Designing a minibinder against Lentilactobacillus riboflavin kinase

How can a small helical protein grip a surface made of strands and loops? The site on this Lentilactobacillus riboflavin kinase mixes nonpolar side chains with serines, asparagines and charged groups. A binder must cover the greasy parts without stranding polar groups away from water.

Target sequence, possibly a single domain: MDPKQINNLPDDHEKLTTEDLLKYRYETKGELINAQMDGQSIINPKDDPTRIPDSGEYTGIVKIADQERITPVTVKNSSKTKASAVIYLNLHGFTKLPHYSPIPVSIKWIKRR

Starting binder, 65 residues: MSQLEKILNIFKIFIKKVFFDIEDLIEKYLSNPTPEGREKLFEEIKEELKKLRRNMKDVLKYYLQ

Computed backbone of the complex, before any changes:
């Protein structure tokens, strides 16, 4: 990721260091189901398992259609059950998203919270 | 992708989330196993399954109108 591209990020989030960007600069691709369970929407990863972070709470740059926002993101990626990962987030600030149809999304991981 | 495949893909995602949510509930109970916590666990699992059923029903209504 080009560090200068980060200057376009929303200013309502904590300041990011260069070390933060280098630590979690890879990207995970998936499909969003715009249907909420407990106020959260679900992204089904559609990527190489090695590009999916371990379970945890993260801050990521979430791109859905032409919208891109810094978003808190939860990952569940349990090795105990060998279940595939699930990613969920609140879609606050995203608009005009169709229901139930899969929507391509990408997450550029910024840092673990 | 067929309509059936679309529906089943959404169900798989819902079920996967519920699986992890229930796993978290069970782990919470096991960290401090009390009779009160066990009863709460049963109620919380019941609520998760109710949510799953409702969400699946909504998907079917959307696609099968």
């Amino acid at each position: 990721m080009d560090p200068k591209q980060i200057n376009n990020l929303p200013d309502d989030h904590e300041k990011l260091t260069t070390e933060d960007l280098l630590k979690y600069r890879y990207e995970t691709k998936g499909e969003l189901i715009n249907a909420q369970m407990d106020g959260q929407s679900i992204i089904n990863p559609k990527d190489d398992p090695t590009r999916i972070p371990d379970s945890g709470e993260y801050t990521g740059i979430v791109k859905i259609a032409d919208q891109e926002r810094i978003t808190p993101v939860t990952v569940k990626n349990s090795s105990k059950t060998k279940a595939s990962a699930v990613i969920y987030l609140n879609l606050h600030g995203f608009t005009k998203l169709p229901h139930y149809s899969p929507i391509p999304v990408s997450i550029k991981w910024i840092k673990r919270r | 992708m067929s309509q059936l495949e679309k529906i089943l893909n959404i169900f798989k995602i819902f079920i996967k989330k519920v699986f992890f949510d229930i796993e978290d509930l069970i782990e919470k109970y096991l960290s401090n196993p009390t009779p009160e916590g066990r009863e709460k666990l049963f109620e919380e699992i019941k609520e998760e399954l109710k949510k799953l059923r409702r969400n699946m029903k909504d998907v079917l209504k959307y696609y099968l109108q």

All structures and binding effects here come from computer models, and none is a laboratory measurement. Mutations always belong to the binder, and each step modifies the best design so far.

Step 1. The starting binder has no reliable pose, so Ile10 and Phe20, in its first helix, have no assignable contacts. What does I10V/F20L do?

Prediction: The pair improves binding and is kept. Leu20 settles against target Lys76, Ser78, Ser84, Ala85 and Val86, while Val10 grazes Ala35. Smaller nonpolar side chains may let the helix seat, though neither mutation can be credited alone.

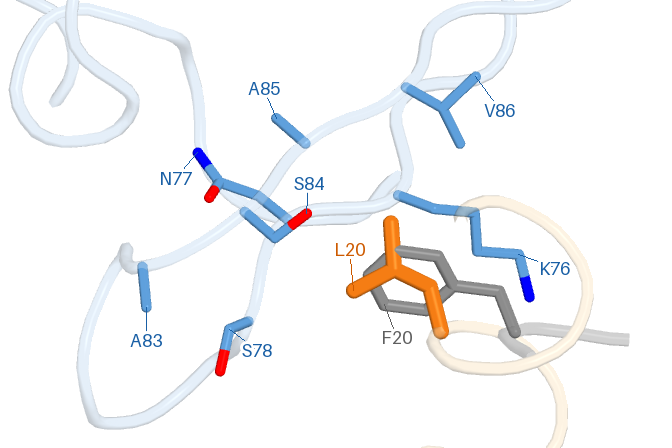
F20L near target Lys76, Ser78 and Val86, with the old side chain gray, the new one orange and target residues blue, as in all close-ups. In every panel, a dashed line is a polar contact in that particular model; the text follows the consensus of the predictions, so the two can differ.

Step 2. Binder Phe19, in helix 1, makes no lasting target contact. Does adding a hydroxyl through F19Y matter?

Prediction: Binding is essentially unchanged, and the mutation is set aside. Tyr19 only brushes target Thr81, probably too peripheral a contact to count.

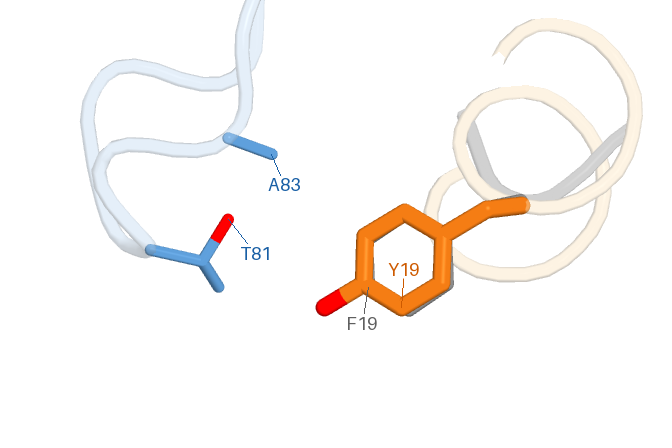
F19Y beside target Thr81 and Ala83.

Step 3. In helix 1, Lys17 lies against target Met37, Ile42, Val86 and Tyr88, while Phe19 and Leu30 have no stable partners. How does K17A/F19Y/L30E fare?

Prediction: It scores far above the best design so far, and all three mutations carry forward. Ala17 touches just Val86, Glu30 forms a salt bridge with target Lys80, and binder Lys6 reaches target Tyr100 and Ser101. Removing a charge from a greasy patch and adding an ion pair could both help. Tyr19, still unengaged and neutral earlier, probably adds little.

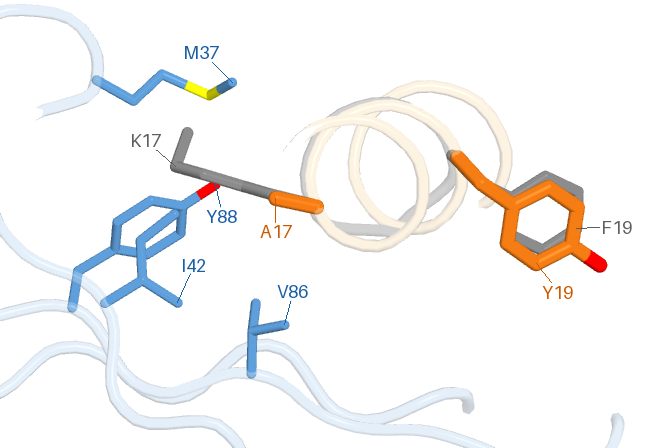
K17A and F19Y, shown with target Met37, Ile42, Val86 and Tyr88.

Step 4. Helix 1 presses Ile13 onto target Ile33, Ile42 and Asn44. Its Lys16 hydrogen-bonds to Asn44 and the Ala85 backbone and rests on Ala85 and Val86. What follows from I13R/K16G?

Prediction: Binding is greatly impaired, and no dependable pose remains. Arginine may force a charge against the isoleucines, while glycine gives up the lysine's bonds and tends to loosen helices.

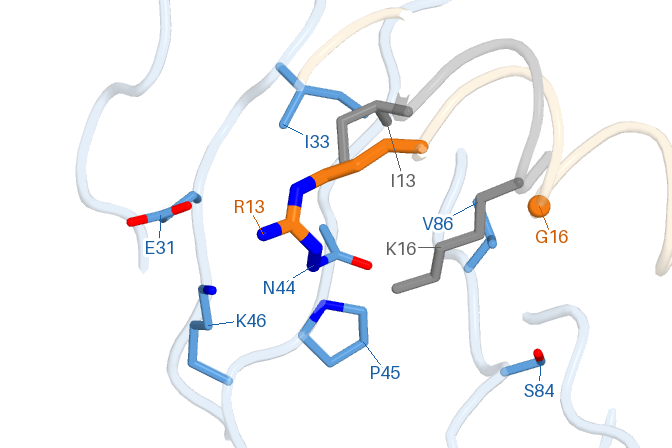
I13R and K16G near target Ile33, Asn44 and Val86.

Step 5. Along helix 1, Ala17 meets target Val86, Leu20 contacts Ser78 and Ser84 through Val86, and Glu27 hydrogen-bonds to Ser79 and touches Lys80. What is the effect of A17V/L20F/E27K?

Prediction: This variant falls far below the best design so far and cannot be placed with confidence. Phenylalanine may fit poorly at 20, valine favors helices less than alanine, and Lys27 could repel target Lys80.

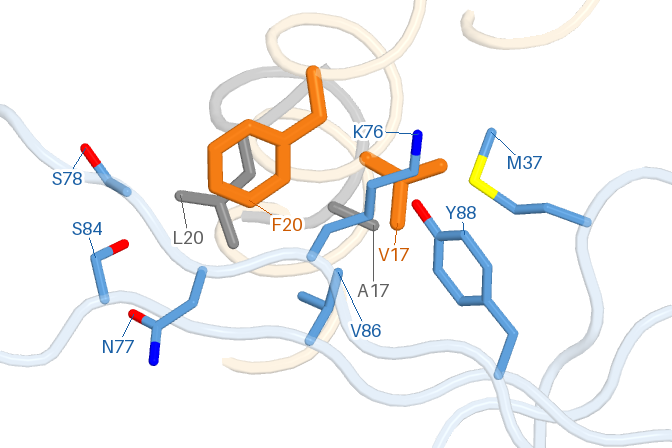
L20F and A17V near target Lys76, Ser78, Val86 and Tyr88.

Step 6. Binder Ile13 sits on target Ile33, Ile42 and Asn44. What happens when I13V removes one carbon?

Prediction: Binding improves, and Val13 is retained. It keeps all three partners, although binder Lys6 leaves target Ser101 and binder Val10 leaves Tyr100. The contacts do not explain the gain; perhaps the shorter side chain fits more easily.

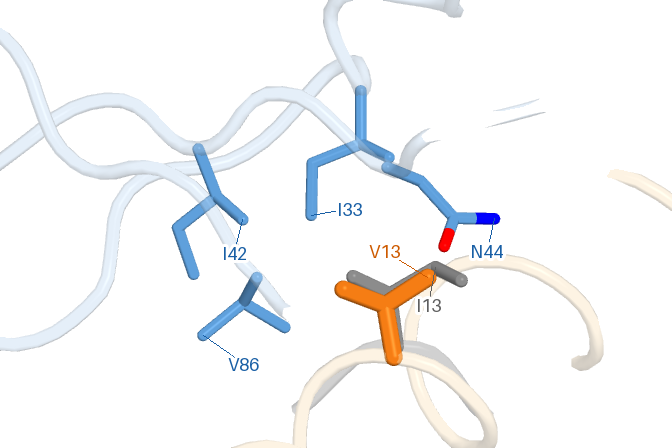
I13V with target Ile33, Ile42, Asn44 and Val86.

Step 7. Phe14, in helix 1, spans target Ile33, Ala35, Gln36, Met37 and Ile42. How does F14I compare?

Prediction: It impairs binding. Ile14 holds no lasting contact, and hydrogen bonds from binder Glu27 to target Ser79 and binder Asn55 to the Asp38 backbone disappear. Being nonpolar seems insufficient here without the ring's reach and breadth.

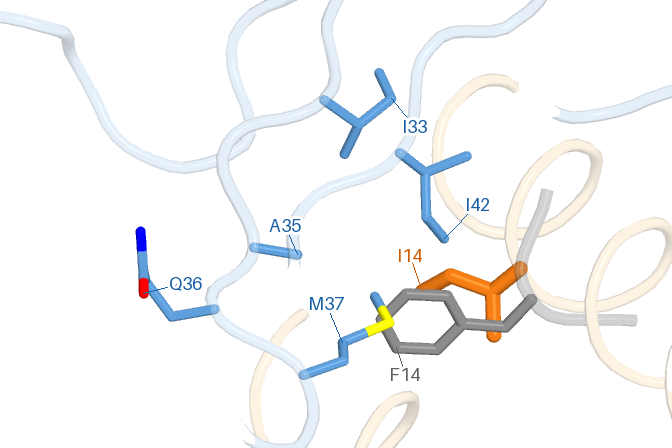
F14I with target Ile33, Ala35, Gln36, Met37 and Ile42.

Step 8. In helix 2, Asn55 leans on target Met37 and hydrogen-bonds to both side chain and backbone of Asp38. What does N55D change?

Prediction: Binding stays about level, so Asn55 remains. Asp55 loses those bonds and only skims Met37, but binder Lys51 gains a salt bridge with Asp38, which may compensate.

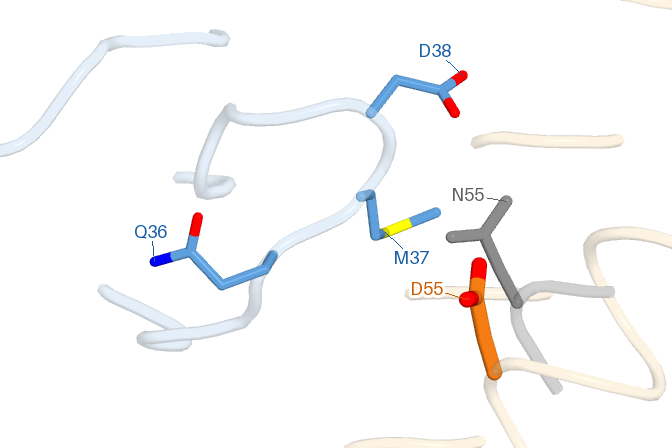
N55D beside target Gln36, Met37 and Asp38.

Step 9. Binder Asn9 grazes target Ile33 and Pro102, Phe14 covers the patch around Met37 and Ile42, and Val59 in helix 2 brushes Ala35. Where does N9H/F14Q/V59I rank?

Prediction: It ranks below the best design so far. His9 hydrogen-bonds to target Glu31, Gln14 bonds to the Ala35 backbone, and Ile59 meets Tyr100. These additions apparently cannot replace the ring's packing, a reading consistent with F14I.

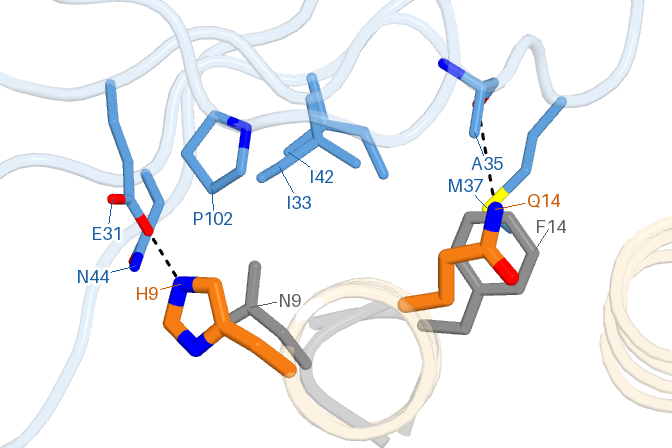
F14Q and N9H near target Glu31, Ile33, Ala35 and Met37.

Step 10. Binder Phe14 and Leu20 cover the patches around target Ile42 and Val86, and Lys51 in helix 2 touches Met37. What comes of F14Q/L20Q/K51Y?

Prediction: Binding suffers heavily, leaving no trustworthy pose. Making two nonpolar anchors polar at once is the likely cause, while the part played by Tyr51 is unknown.

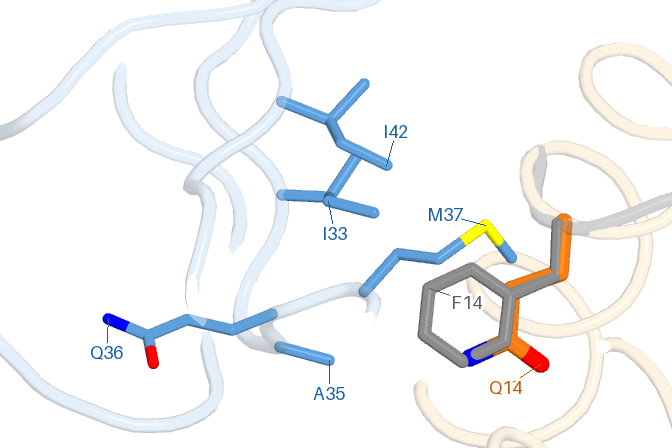
F14Q laid onto the earlier design's pose, with target Ile33, Ala35, Met37 and Ile42.

Step 11. Binder Lys6 rests on target Tyr100, Asp21 pairs with Lys76, and Tyr62 in helix 2 both contacts and hydrogen-bonds to Tyr100. How does K6E/D21E/Y62W perform?

Prediction: The combination impairs binding. Glu6 hydrogen-bonds to target Ser101 and touches Pro102, Glu21 preserves the salt bridge, and Trp62 meets Tyr100 without the hydrogen bond. Binder Phe14 also slips off target Ile33 and Gln36, but it does so in the neutral N55D variant too, so the cause is unclear.

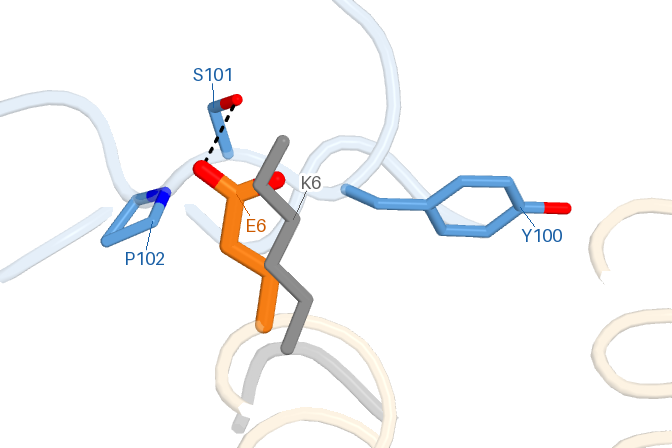
K6E with target Tyr100, Ser101 and Pro102.

Step 12. Asp58, in helix 2, has no stable target partner. What does D58P do?

Prediction: It scores above the best design so far and is adopted. Pro58 makes no lasting contact either, so the interface offers no explanation. Proline usually disturbs helices, and any benefit might come from reshaping this one or from removing a charge.

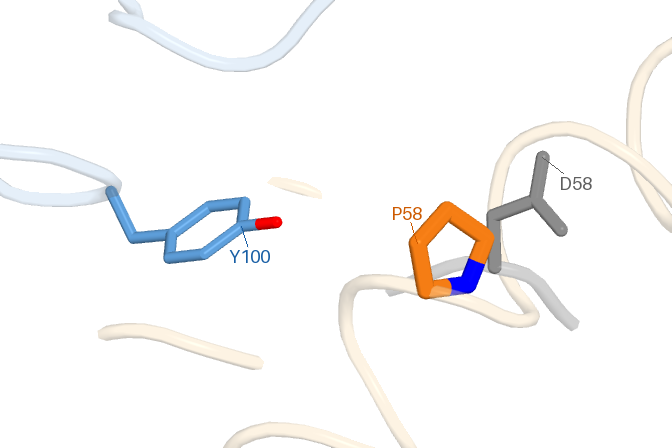
D58P, shown with target Tyr100.

Step 13. Binder Val10 lies on target Ile33 and Ala35, and Glu27 engages Ser79 and Lys80. Glu30 by now has no steady partner. What results from V10A/E27P/E30A?

Prediction: Binding is sharply impaired. Neither alanine holds a contact, Pro27 merely grazes Lys80, and binder Phe14 loses target Gln36 and Met37. Reduced packing, a proline in helix 1 and the loss of two acids near Lys80 could each contribute.

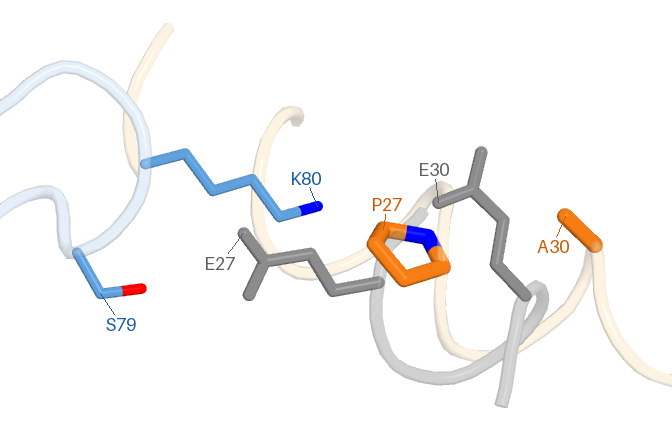
E27P and E30A, shown with target Ser79 and Lys80.

Step 14. Binder Lys16 hydrogen-bonds to target Asn44 and the Ala85 backbone, while Glu27 bonds to Ser79 and touches Lys80. How does K16A/E27D turn out?

Prediction: It roughly ties with the best design so far and is not adopted. Ala16 only brushes Val86, Asp27 forms a salt bridge with Lys80, and binder Tyr63 gains a hydrogen bond to target Asn34. Either the lysine's bonds are worth little or the new interactions offset their loss.

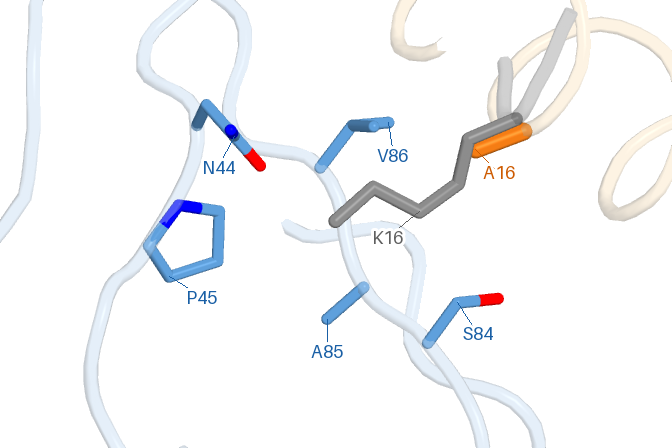
K16A near target Asn44, Ala85 and Val86.

Step 15. Binder Ala17 touches only target Val86, and Glu27 holds Ser79 and Lys80. What is the effect of A17W/E27S?

Prediction: Binding weakens. Trp17 spreads over target Met37, Gln40, Ile42, Val86 and Tyr88, yet binder Val13 loses Ile42, binder Lys16 loses Val86, and Ser27 has no firm partner. The large ring may prop the helix away, or the missing acid may be responsible.

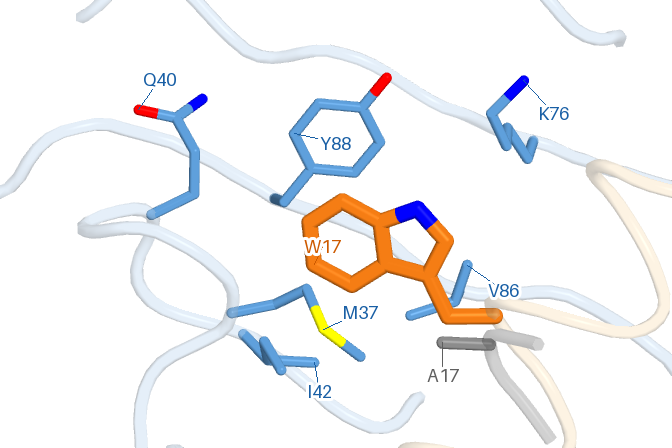
A17W with target Met37, Gln40, Ile42, Val86 and Tyr88.

Step 16. Tyr62 and Tyr63, near the end of helix 2, both lie against target Tyr100. What does Y62A/Y63F change?

Prediction: Binding hardly moves, and the tyrosines stay. Ala62 still touches Tyr100, whereas Phe63 does not hold a contact. This aromatic cluster seems to contribute little.

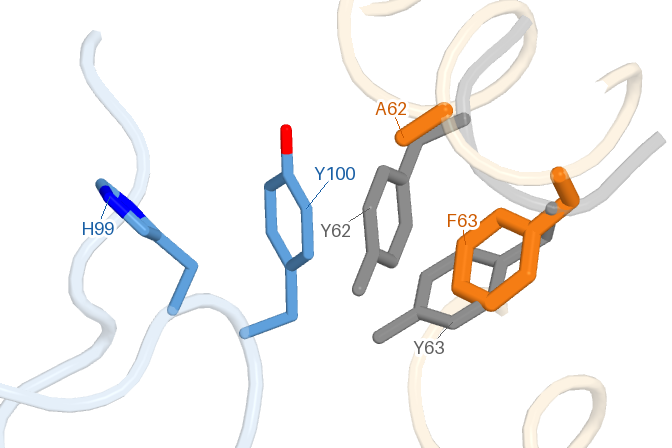
Y62A and Y63F near target His99 and Tyr100.

Step 17. Binder Leu20 nestles among target Lys76, Ser78, Ser84, Ala85 and Val86, and Glu30 has no lasting contact. How does L20D/E30K compare?

Prediction: It scores far below the best design so far. The binder takes a different pose, in which neither new residue engages the target steadily. Aspartate is probably costly to bury where leucine sat, and Lys30 could add repulsion from target Lys80.

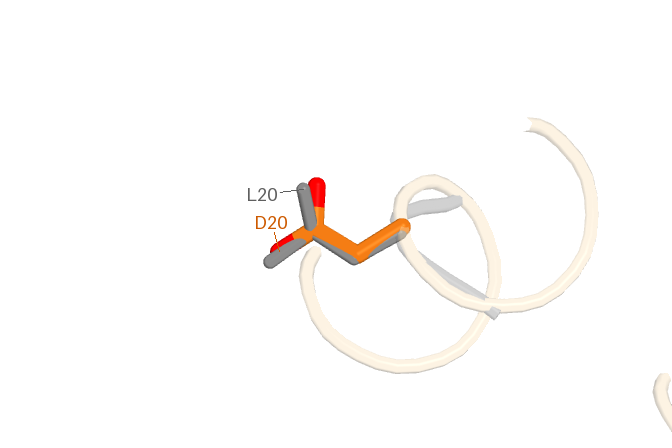
L20D, with the earlier binder laid onto the variant's pose and no target residue near enough to draw.

The best design overall comes from step 12 and carries I10V/I13V/K17A/F19Y/F20L/L30E/D58P. It is predicted to bind far better than the start, with a confidently modelled interface.

Final binder: MSQLEKILNVFKVFIKAVYLDIEDLIEKYESNPTPEGREKLFEEIKEELKKLRRNMKPVLKYYLQ

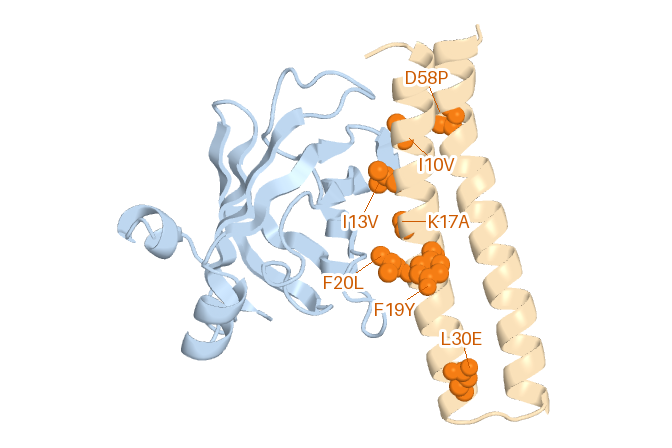
The final complex, with the target pale blue, the binder pale orange and side chains that differ from the start as orange spheres.

What does this target want? The predictions favor a nonpolar stripe along helix 1: valines at 10 and 13 over target Ile33, phenylalanine at 14 across Ala35, Met37 and Ile42, and alanine at 17 and leucine at 20 against Val86. The preferences at 13 and 14 rest on single mutations, while those at 10, 17 and 20 are inferred from combinations.

Polar contacts border this stripe in the model. Binder Asp21 and Asp24 pair with target Lys76, Glu23 bonds to Ser78, and an acid at 27 faces Ser79 and Lys80. From helix 2, Arg54 and Asn55 engage target Asp38, and Pro58 is favored for reasons the contacts leave open. Binder Lys16, Asn55, Tyr62 and Tyr63 appear replaceable, at least in the variants tried.

The predictions argue against losing the ring at 14 and, less directly, against charged or polar groups at 13 and 20, large side chains at 17, and giving up the acid at 27. They favor a close fit over simply adding bulk.